Nanobody recognition of the chicken BAZ2B bromodomain

Target, the bromodomain of chicken bromodomain adjacent to zinc finger domain protein 2B (BAZ2B): RDDSKDLAICSMILSELETHEDAWPFLLPVNLKLVPGYKKVIKKPMDFSTIRDKLTSGQYPNVEAFSLDVRLVFDNCETFNEDDSDIGRAGHNMRKYFEKKWTEI

Starting binder, a nanobody of 118 residues: EVQLVESGGGLVQPGGSLTLSCAASGSTISTKMLAWYRQAPGKKRELVAGISTEGRTAYMDSVKGRFTISRDNAKNSVYLQMNSLRAEDTAVYYCAALIYTPSSKRYWGQGTLVTVSS

The two are predicted to dock like this:
């Protein structure tokens, strides 16, 4: 596989995630001042905007590092949110969507 | 409970501009994440733009540079400025709100129609 296109592939997948109707809880960092307990429970906050910034500034050494940050978004969601909440369901839907896209590359 | 009412939709020519408004009542938006969605006929609803409690914004690629989401917590309102409108922007636009909690619920407005046509 040609690694020279890895940035474009990750950027395309991230764009598809960003446009999903369930993406909105994950577009921007969780506000640690307004969400009680989040900072204590979630050791490594992550969101799509931070992933985008890291991607465009060359902070991912490979596609696997990108995928780990994407999965971290959904892992954090599952840790903090009830499965049957709107954010919890959104996280499960987004993980399923991402993993399908990821296996197709 | 928060109630959301969208307004500002209408008919506009390609290249034109519209400002959508969403007025909230029942509770303050200052603690809520806010978003605009749209749904074109026969298509799935899609996220257009989001704005965090502290005012940071994110946009779908196809509207980036053309649309601007903003919030005015004092007026308990969120806005979508739409510039350089295209036919593919035709849709019913919905305002949505959420407080980030473990038992979260998302609240929806009833929508406002935007038609971009010659």
């Amino acid at each position: 596989r040609d690694d020279s296109k890895d940035l474009a592939i990750c950027s395309m997948i991230l764009s598809e995630l960003e446009t999903h109707e369930d993406a909105w809880p994950f577009l921007l960092p969780v506000n640690l001042k307004l969400v009680p307990g989040y900072k204590k429970v979630i050791k490594k906050p992550m969101d799509f905007s931070t992933i985008r910034d890291k991607l465009t500034s060359g902070q991912y050494p490979n596609v696997e590092a990108f995928s780990l940050d994407v999965r971290l978004v959904f892992d954090n969601c599952e840790t903090f949110n009830e499965d049957d909440s709107d954010i919890g369901r959104a996280g499960h839907n987004m993980r399923k969507y991402f993993e399908k896209k990821w296996t197709e590359i | 409970e928060v109630q959301l009412v969208e307004s500002g939709g209408g008919l506009v020519q390609p290249g034109g501009s519209l400002t959508l408004s969403c007025a909230a009542s029942g509770s303050t938006i200052s603690t809520k994440m806010l978003a605009w969605y749209r749904q074109a006929p026969g298509k799935k609803r899609e996220l257009v733009a989001g704005i965090s409690t502290e005012g940071r914004t994110a946009y779908m690629d196809s509207v980036k540079g053309r649309f601007t989401i903003s919030r005015d917590n004092a007026k308990n309102s969120v806005y979508l400025q739409m510039n350089s409108l295209r036919a593919e922007d035709t849709a019913v636009y919905y305002c949505a709100a959420l407080i980030y909690t473990p038992s979260s619920k998302r609240y929806w407005g009833q929508g406002t129609l935007v038609t971009v046509s010659s």

The site on the target comprised a largely hydrophobic pocket (V30, V35, Y38, F80, N81, I87), an adjoining nonpolar patch (W24, P25, L27, L28) and flanking acidic residues (E21, D22, E82, D86). The binder's CDR3 loop placed Y100 in the pocket, CDR2 lay along target L27 to L34, and CDR1 and framework residues gathered around target W24. Numbering is sequential along each chain and follows no antibody scheme.

All structures and effects on binding were computed rather than measured. Each candidate was made from, and compared with, the best design so far, called the template, and its substitutions were carried forward only if it surpassed that design.

1. Computationally, the binder carrying G50->D/S52->I bound far less favorably than the template. In CDR2, G50 had grazed target L27 and L28, and S52 had rested against L28. No reliable pose emerged, but a carboxylate beside these leucines, or the combined bulk, may have been costly.

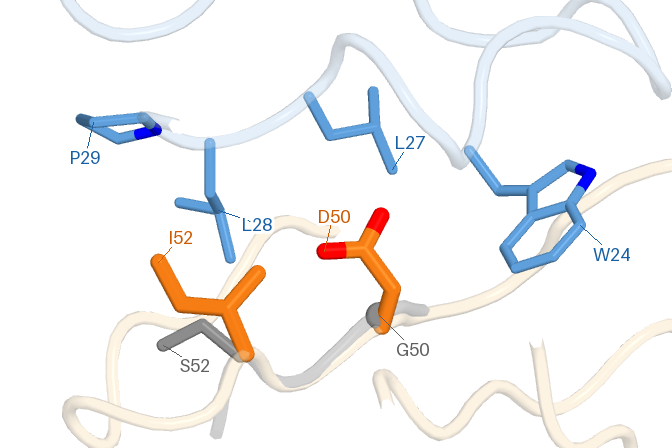
G50->D/S52->I laid onto the template's pose, with old side chains in gray, new ones in orange and target W24, L27, L28 and P29 in blue. The close-ups each come from a single predicted structure, whose polar contacts are dashed; the text counts only contacts that most of the models share.

2. With E54->Y/A58->L, the predicted interaction was undermined. Binder E54 had hydrogen-bonded to target N31, and A58 had lain against target L27. Both replacements were larger and may have crowded CDR2, although their placement was uncertain.

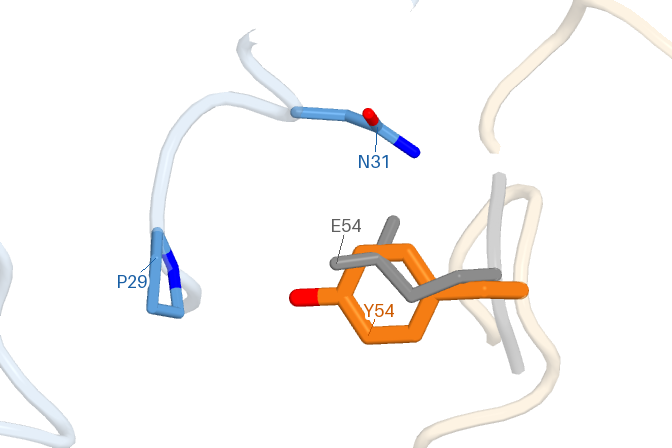
E54->Y beside target P29 and N31.

3. Should T53->G/P102->W be made, the model predicted, recognition would deteriorate sharply. Glycine removed the side chain that had bonded to target N31 and touched L34. Tryptophan replaced a proline that had packed against target F80 while its backbone bonded to E82 and S85. Either loop could have been disturbed, and no dependable complex was obtained.

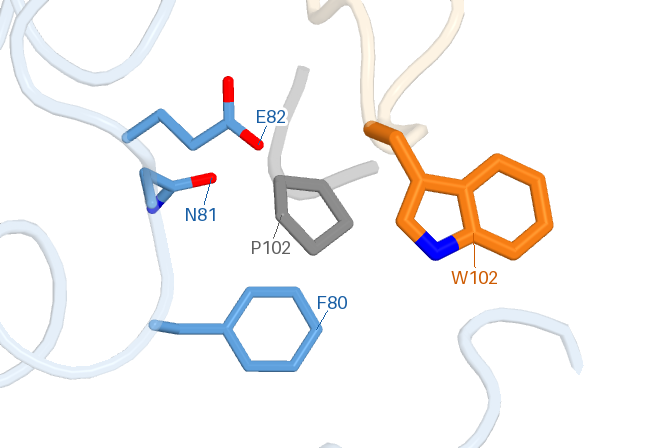
P102->W laid onto the template's pose, near target F80, N81 and E82.

4. Introducing Y100->S/P102->A greatly decreased predicted affinity. Binder Y100 had contacted target V30, V35, Y38, F80 and I87 and hydrogen-bonded to N81. Serine kept a hydroxyl but lacked the ring's reach, while alanine gave up proline's rigidity. The pose was unresolved, plausibly reflecting an emptied pocket and a looser loop.

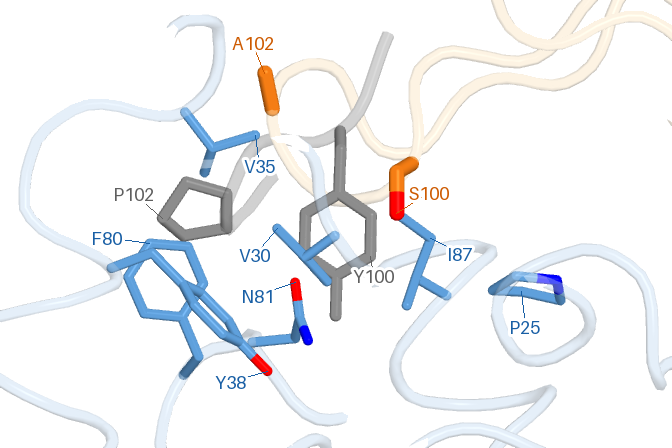
Y100->S/P102->A among target V30, V35, Y38, F80, N81 and I87.

5. Per the model, I51->L/Y100->V lowered affinity. Binder I51 had only brushed target L28, so the pocket substitution seemed the likelier cause, though it was not isolated and no firm pose resulted. Valine, while hydrophobic, is short and has no side-chain group to bond with target N81.

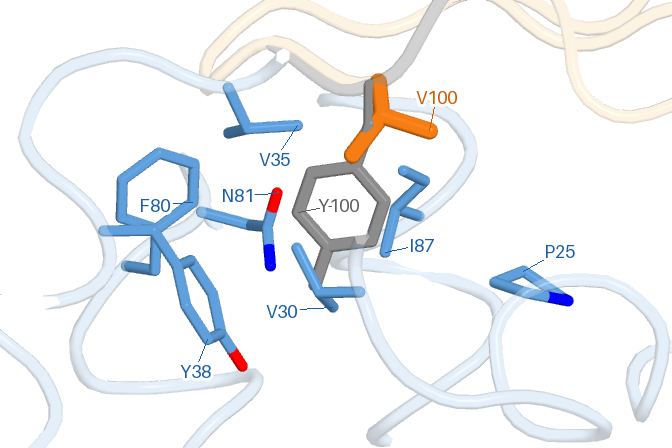
Y100->V surrounded by target V30, V35, Y38, F80, N81 and I87.

6. In the model, L98->I/Y100->D severely impaired recognition. Binder L98 had packed against target W24 and I87, where isoleucine's different branching may have fitted poorly. Aspartate would have brought charge into a mostly nonpolar pocket, at the cost of shedding water. The candidate could not be placed with confidence.

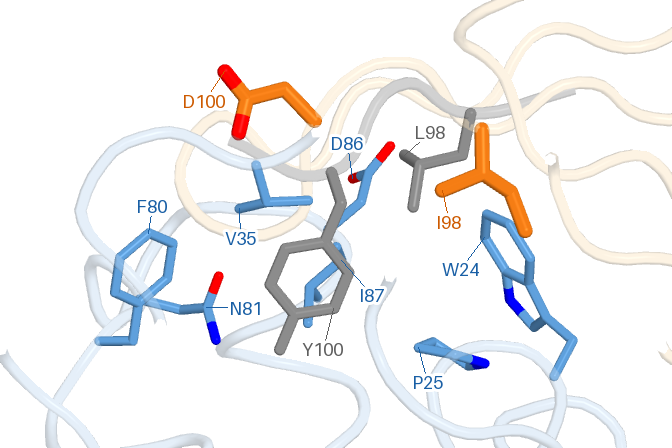
L98->I/Y100->D laid onto the template's pose, with target W24, V35, F80, N81 and I87.

7. Computationally, the binder carrying L98->G/Y100->A compared very unfavorably with the template. The two truncations removed most of the hydrophobic surface that had met target W24 and the pocket, which probably explains the absence of a convincing pose.

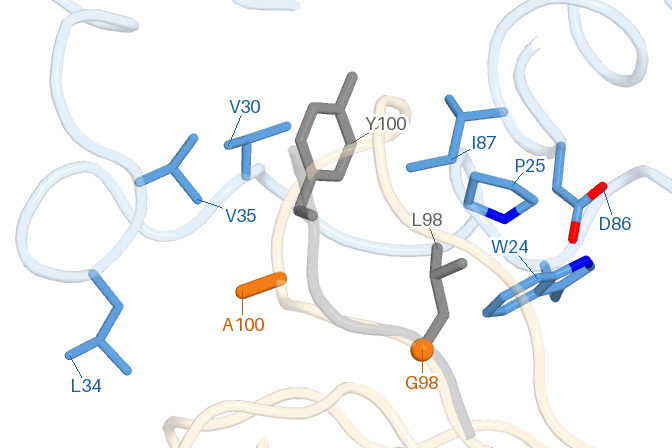
L98->G/Y100->A laid onto the template's pose, with target W24, P25, V30, V35 and I87.

8. Owing to K32->S/L98->F, the modelled interaction was reinforced, and this candidate became the template. Binder position 32 made no persistent contact before or after. F98 kept leucine's contacts with target W24 and I87 and added P25, suggesting that the ring covered the patch more fully, although neither substitution was tested alone. Nearby, binder M33 exchanged target P25 for L28, and binder S104 lost its bond to the target I87 backbone.

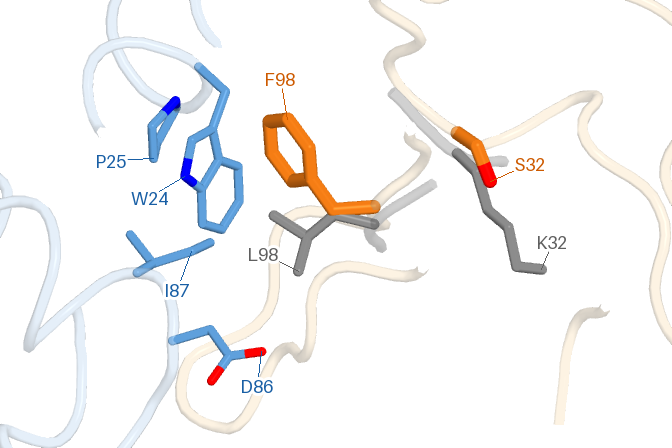
K32->S/L98->F with target W24, P25, D86 and I87.

9. Were T31->D/E54->D made, recognition was expected to deteriorate. Binder position 31 skimmed target L34 in either form, whereas the shorter D54 scarcely reached target N31, against which E54 had packed. Lost reach or the added negative charge may have contributed.

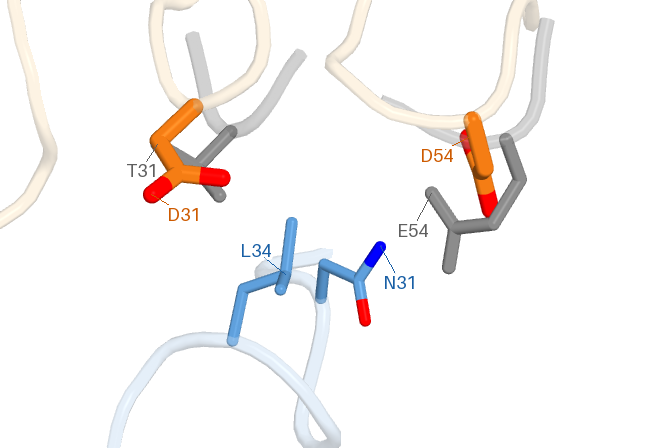
T31->D/E54->D near target N31 and L34.

10. Introducing F98->L/R106->A markedly decreased computed affinity. Leucine touched the same target residues as phenylalanine, though with a smaller side chain. A106 preserved the backbone bond to target D86 but forfeited arginine's salt bridge to D22 and hydrogen bond to the E21 backbone. Shrinking both neighbors of target W24 may have compounded those losses.

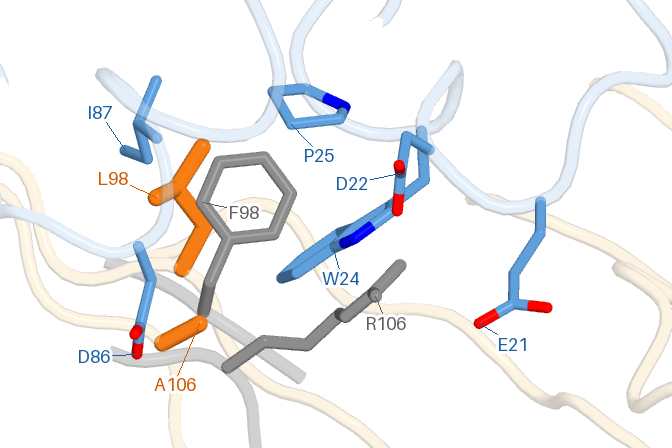
F98->L/R106->A with target E21, D22, W24, P25, D86 and I87.

11. According to the model, S103->V/R106->W lowered affinity substantially. Binder S103 had lightly touched target E82 and S85, a polar setting perhaps unsuited to valine. Tryptophan could not reproduce the salt bridge to target D22 and may have been too bulky. Without a trustworthy pose, the cause remained open.

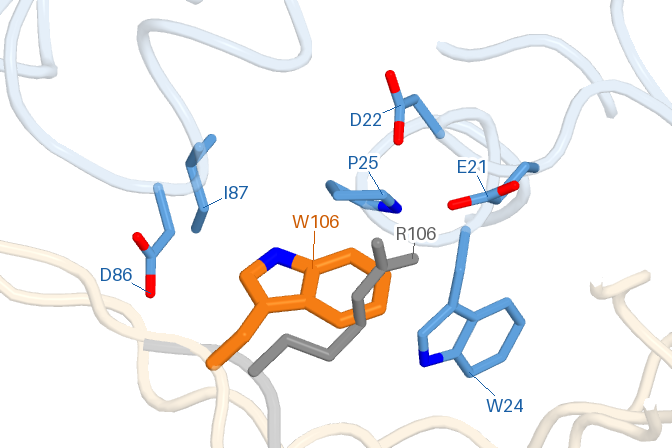
R106->W near target E21, D22, W24 and D86.

12. Per the model, S52->D/R106->Y greatly enhanced recognition, and both substitutions entered the template. D52 packed against target L28 as serine had. Y106 gave up arginine's contacts with target E21, D22 and W24, and instead lay against D86 while keeping the backbone bond to it. Binder M33, A35 and L47 gained packing on target W24. Closer enclosure of that tryptophan may have outweighed the lost salt bridge, but the two substitutions' shares were not separated.

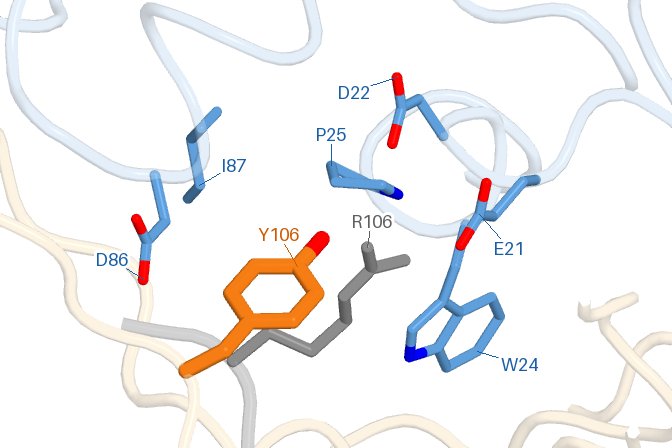
R106->Y near target E21, D22, W24 and D86.

13. Computationally, the binder carrying T101->S/Y106->R bound less favorably than the template. Binder position 101 remained marginal to the interface. Arginine recovered its bonds to target E21 and D22, but binder M33 left target W24 and S104 lost a bond to the target I87 backbone. This supported a role for tyrosine at 106 without proving it.

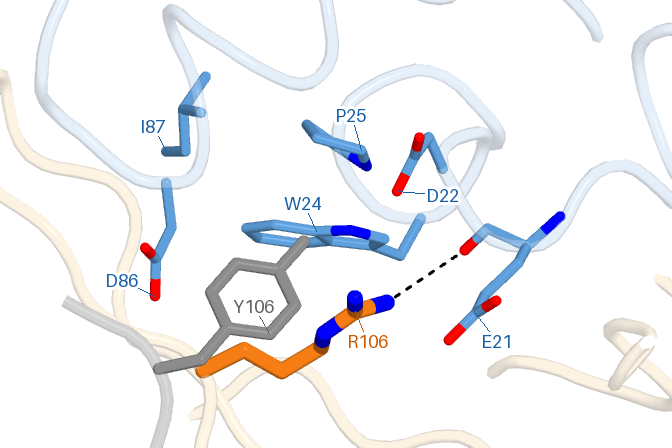
Y106->R near target E21, D22, W24 and D86.

14. Due to F98->I/Y106->R, the predicted interaction was badly undermined. I98 retained target I87 but lost W24 and P25. This time arginine engaged only target D86 and formed no salt bridge, so little apparently compensated for the two missing rings.

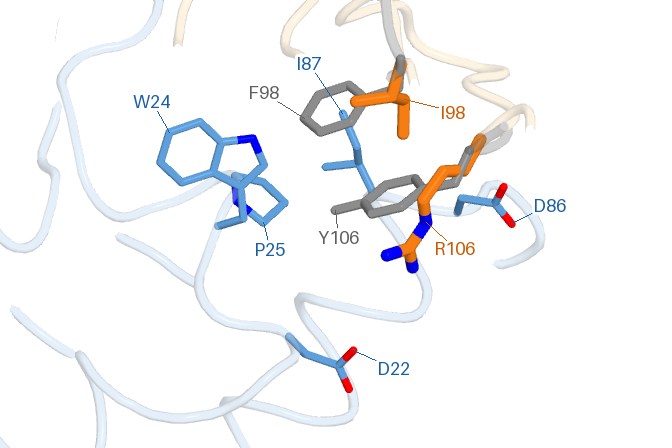
F98->I/Y106->R with target D22, W24, P25, D86 and I87.

15. Should D52->W/T101->K be made, recognition was forecast to decline steeply. Tryptophan may have been too large for the place beside target L28. Lysine brought a long, charged chain to where threonine had just reached target F80, N81 and I87. No credible pose was available to distinguish these explanations.

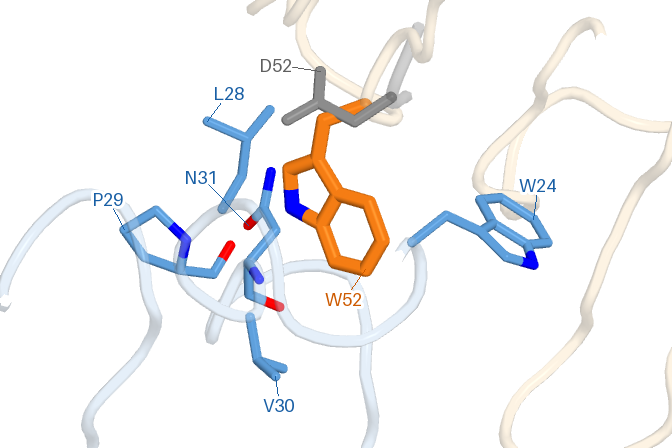
D52->W beside target W24, L28, P29, V30 and N31.

16. Introducing D52->N/Y106->A strongly decreased predicted affinity. N52 still met target L28, while A106 touched target W24 and kept the backbone bond to D86 but no longer packed against it. The pose shifted, parting binder A35 from target W24 and A58 from target L27, and breaking the bond from binder R56 to the target P29 backbone. The ring, the charge or both may have helped orient the binder.

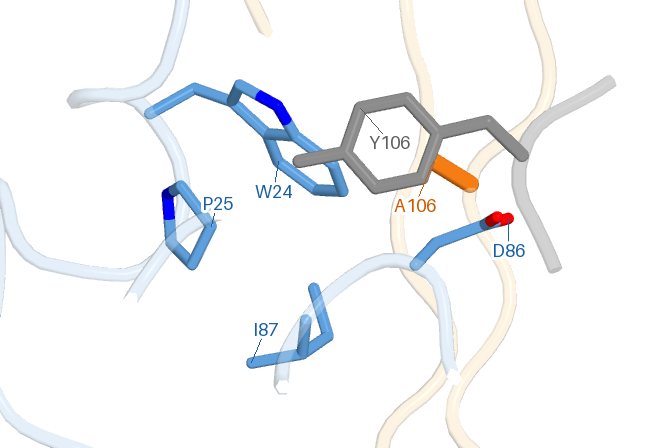
Y106->A near target W24, P25, D86 and I87.

Candidate 12 was the best design overall. It carried K32->S/S52->D/L98->F/R106->Y, had a confidently modelled interface and was predicted to bind far better than the starting nanobody.

Final sequence: EVQLVESGGGLVQPGGSLTLSCAASGSTISTSMLAWYRQAPGKKRELVAGIDTEGRTAYMDSVKGRFTISRDNAKNSVYLQMNSLRAEDTAVYYCAAFIYTPSSKYYWGQGTLVTVSS

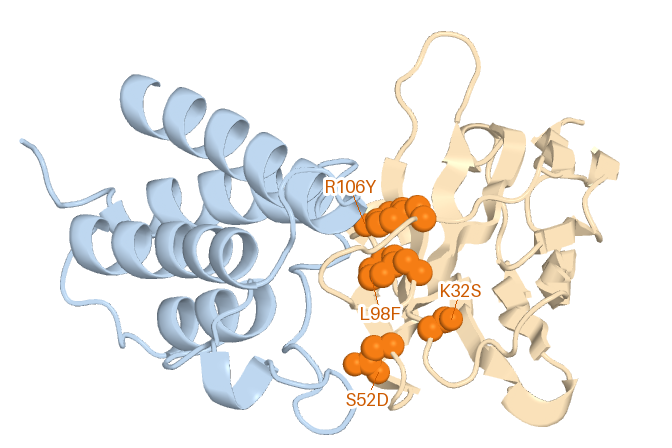
The final complex, with the target in pale blue, the binder in pale orange and the side chains that differ from the start as orange spheres.

The predictions favored an interface carried by aromatic side chains in CDR3: Y100 to fill the pocket and bond to target N81, F98 to cover target W24, P25 and I87, and Y106 to lie against target D86. Binder P102 and S104 secured the loop through backbone bonds to target E82, S85 and D86, while the binder's nonpolar M33, A35 and L47 surrounded target W24. The favored CDR2 had a compact residue at 52 beside target L28, with T53 and E54 reaching target N31.

The predictions disfavored candidates with small, aliphatic or charged residues at binder position 100, isoleucine or glycine at 98, alanine or tryptophan at 106, a replacement for P102, or added bulk in CDR2. Because substitutions came in pairs, these preferences remained inferences, but together they pointed to well-fitted packing ahead of a salt bridge to target D22.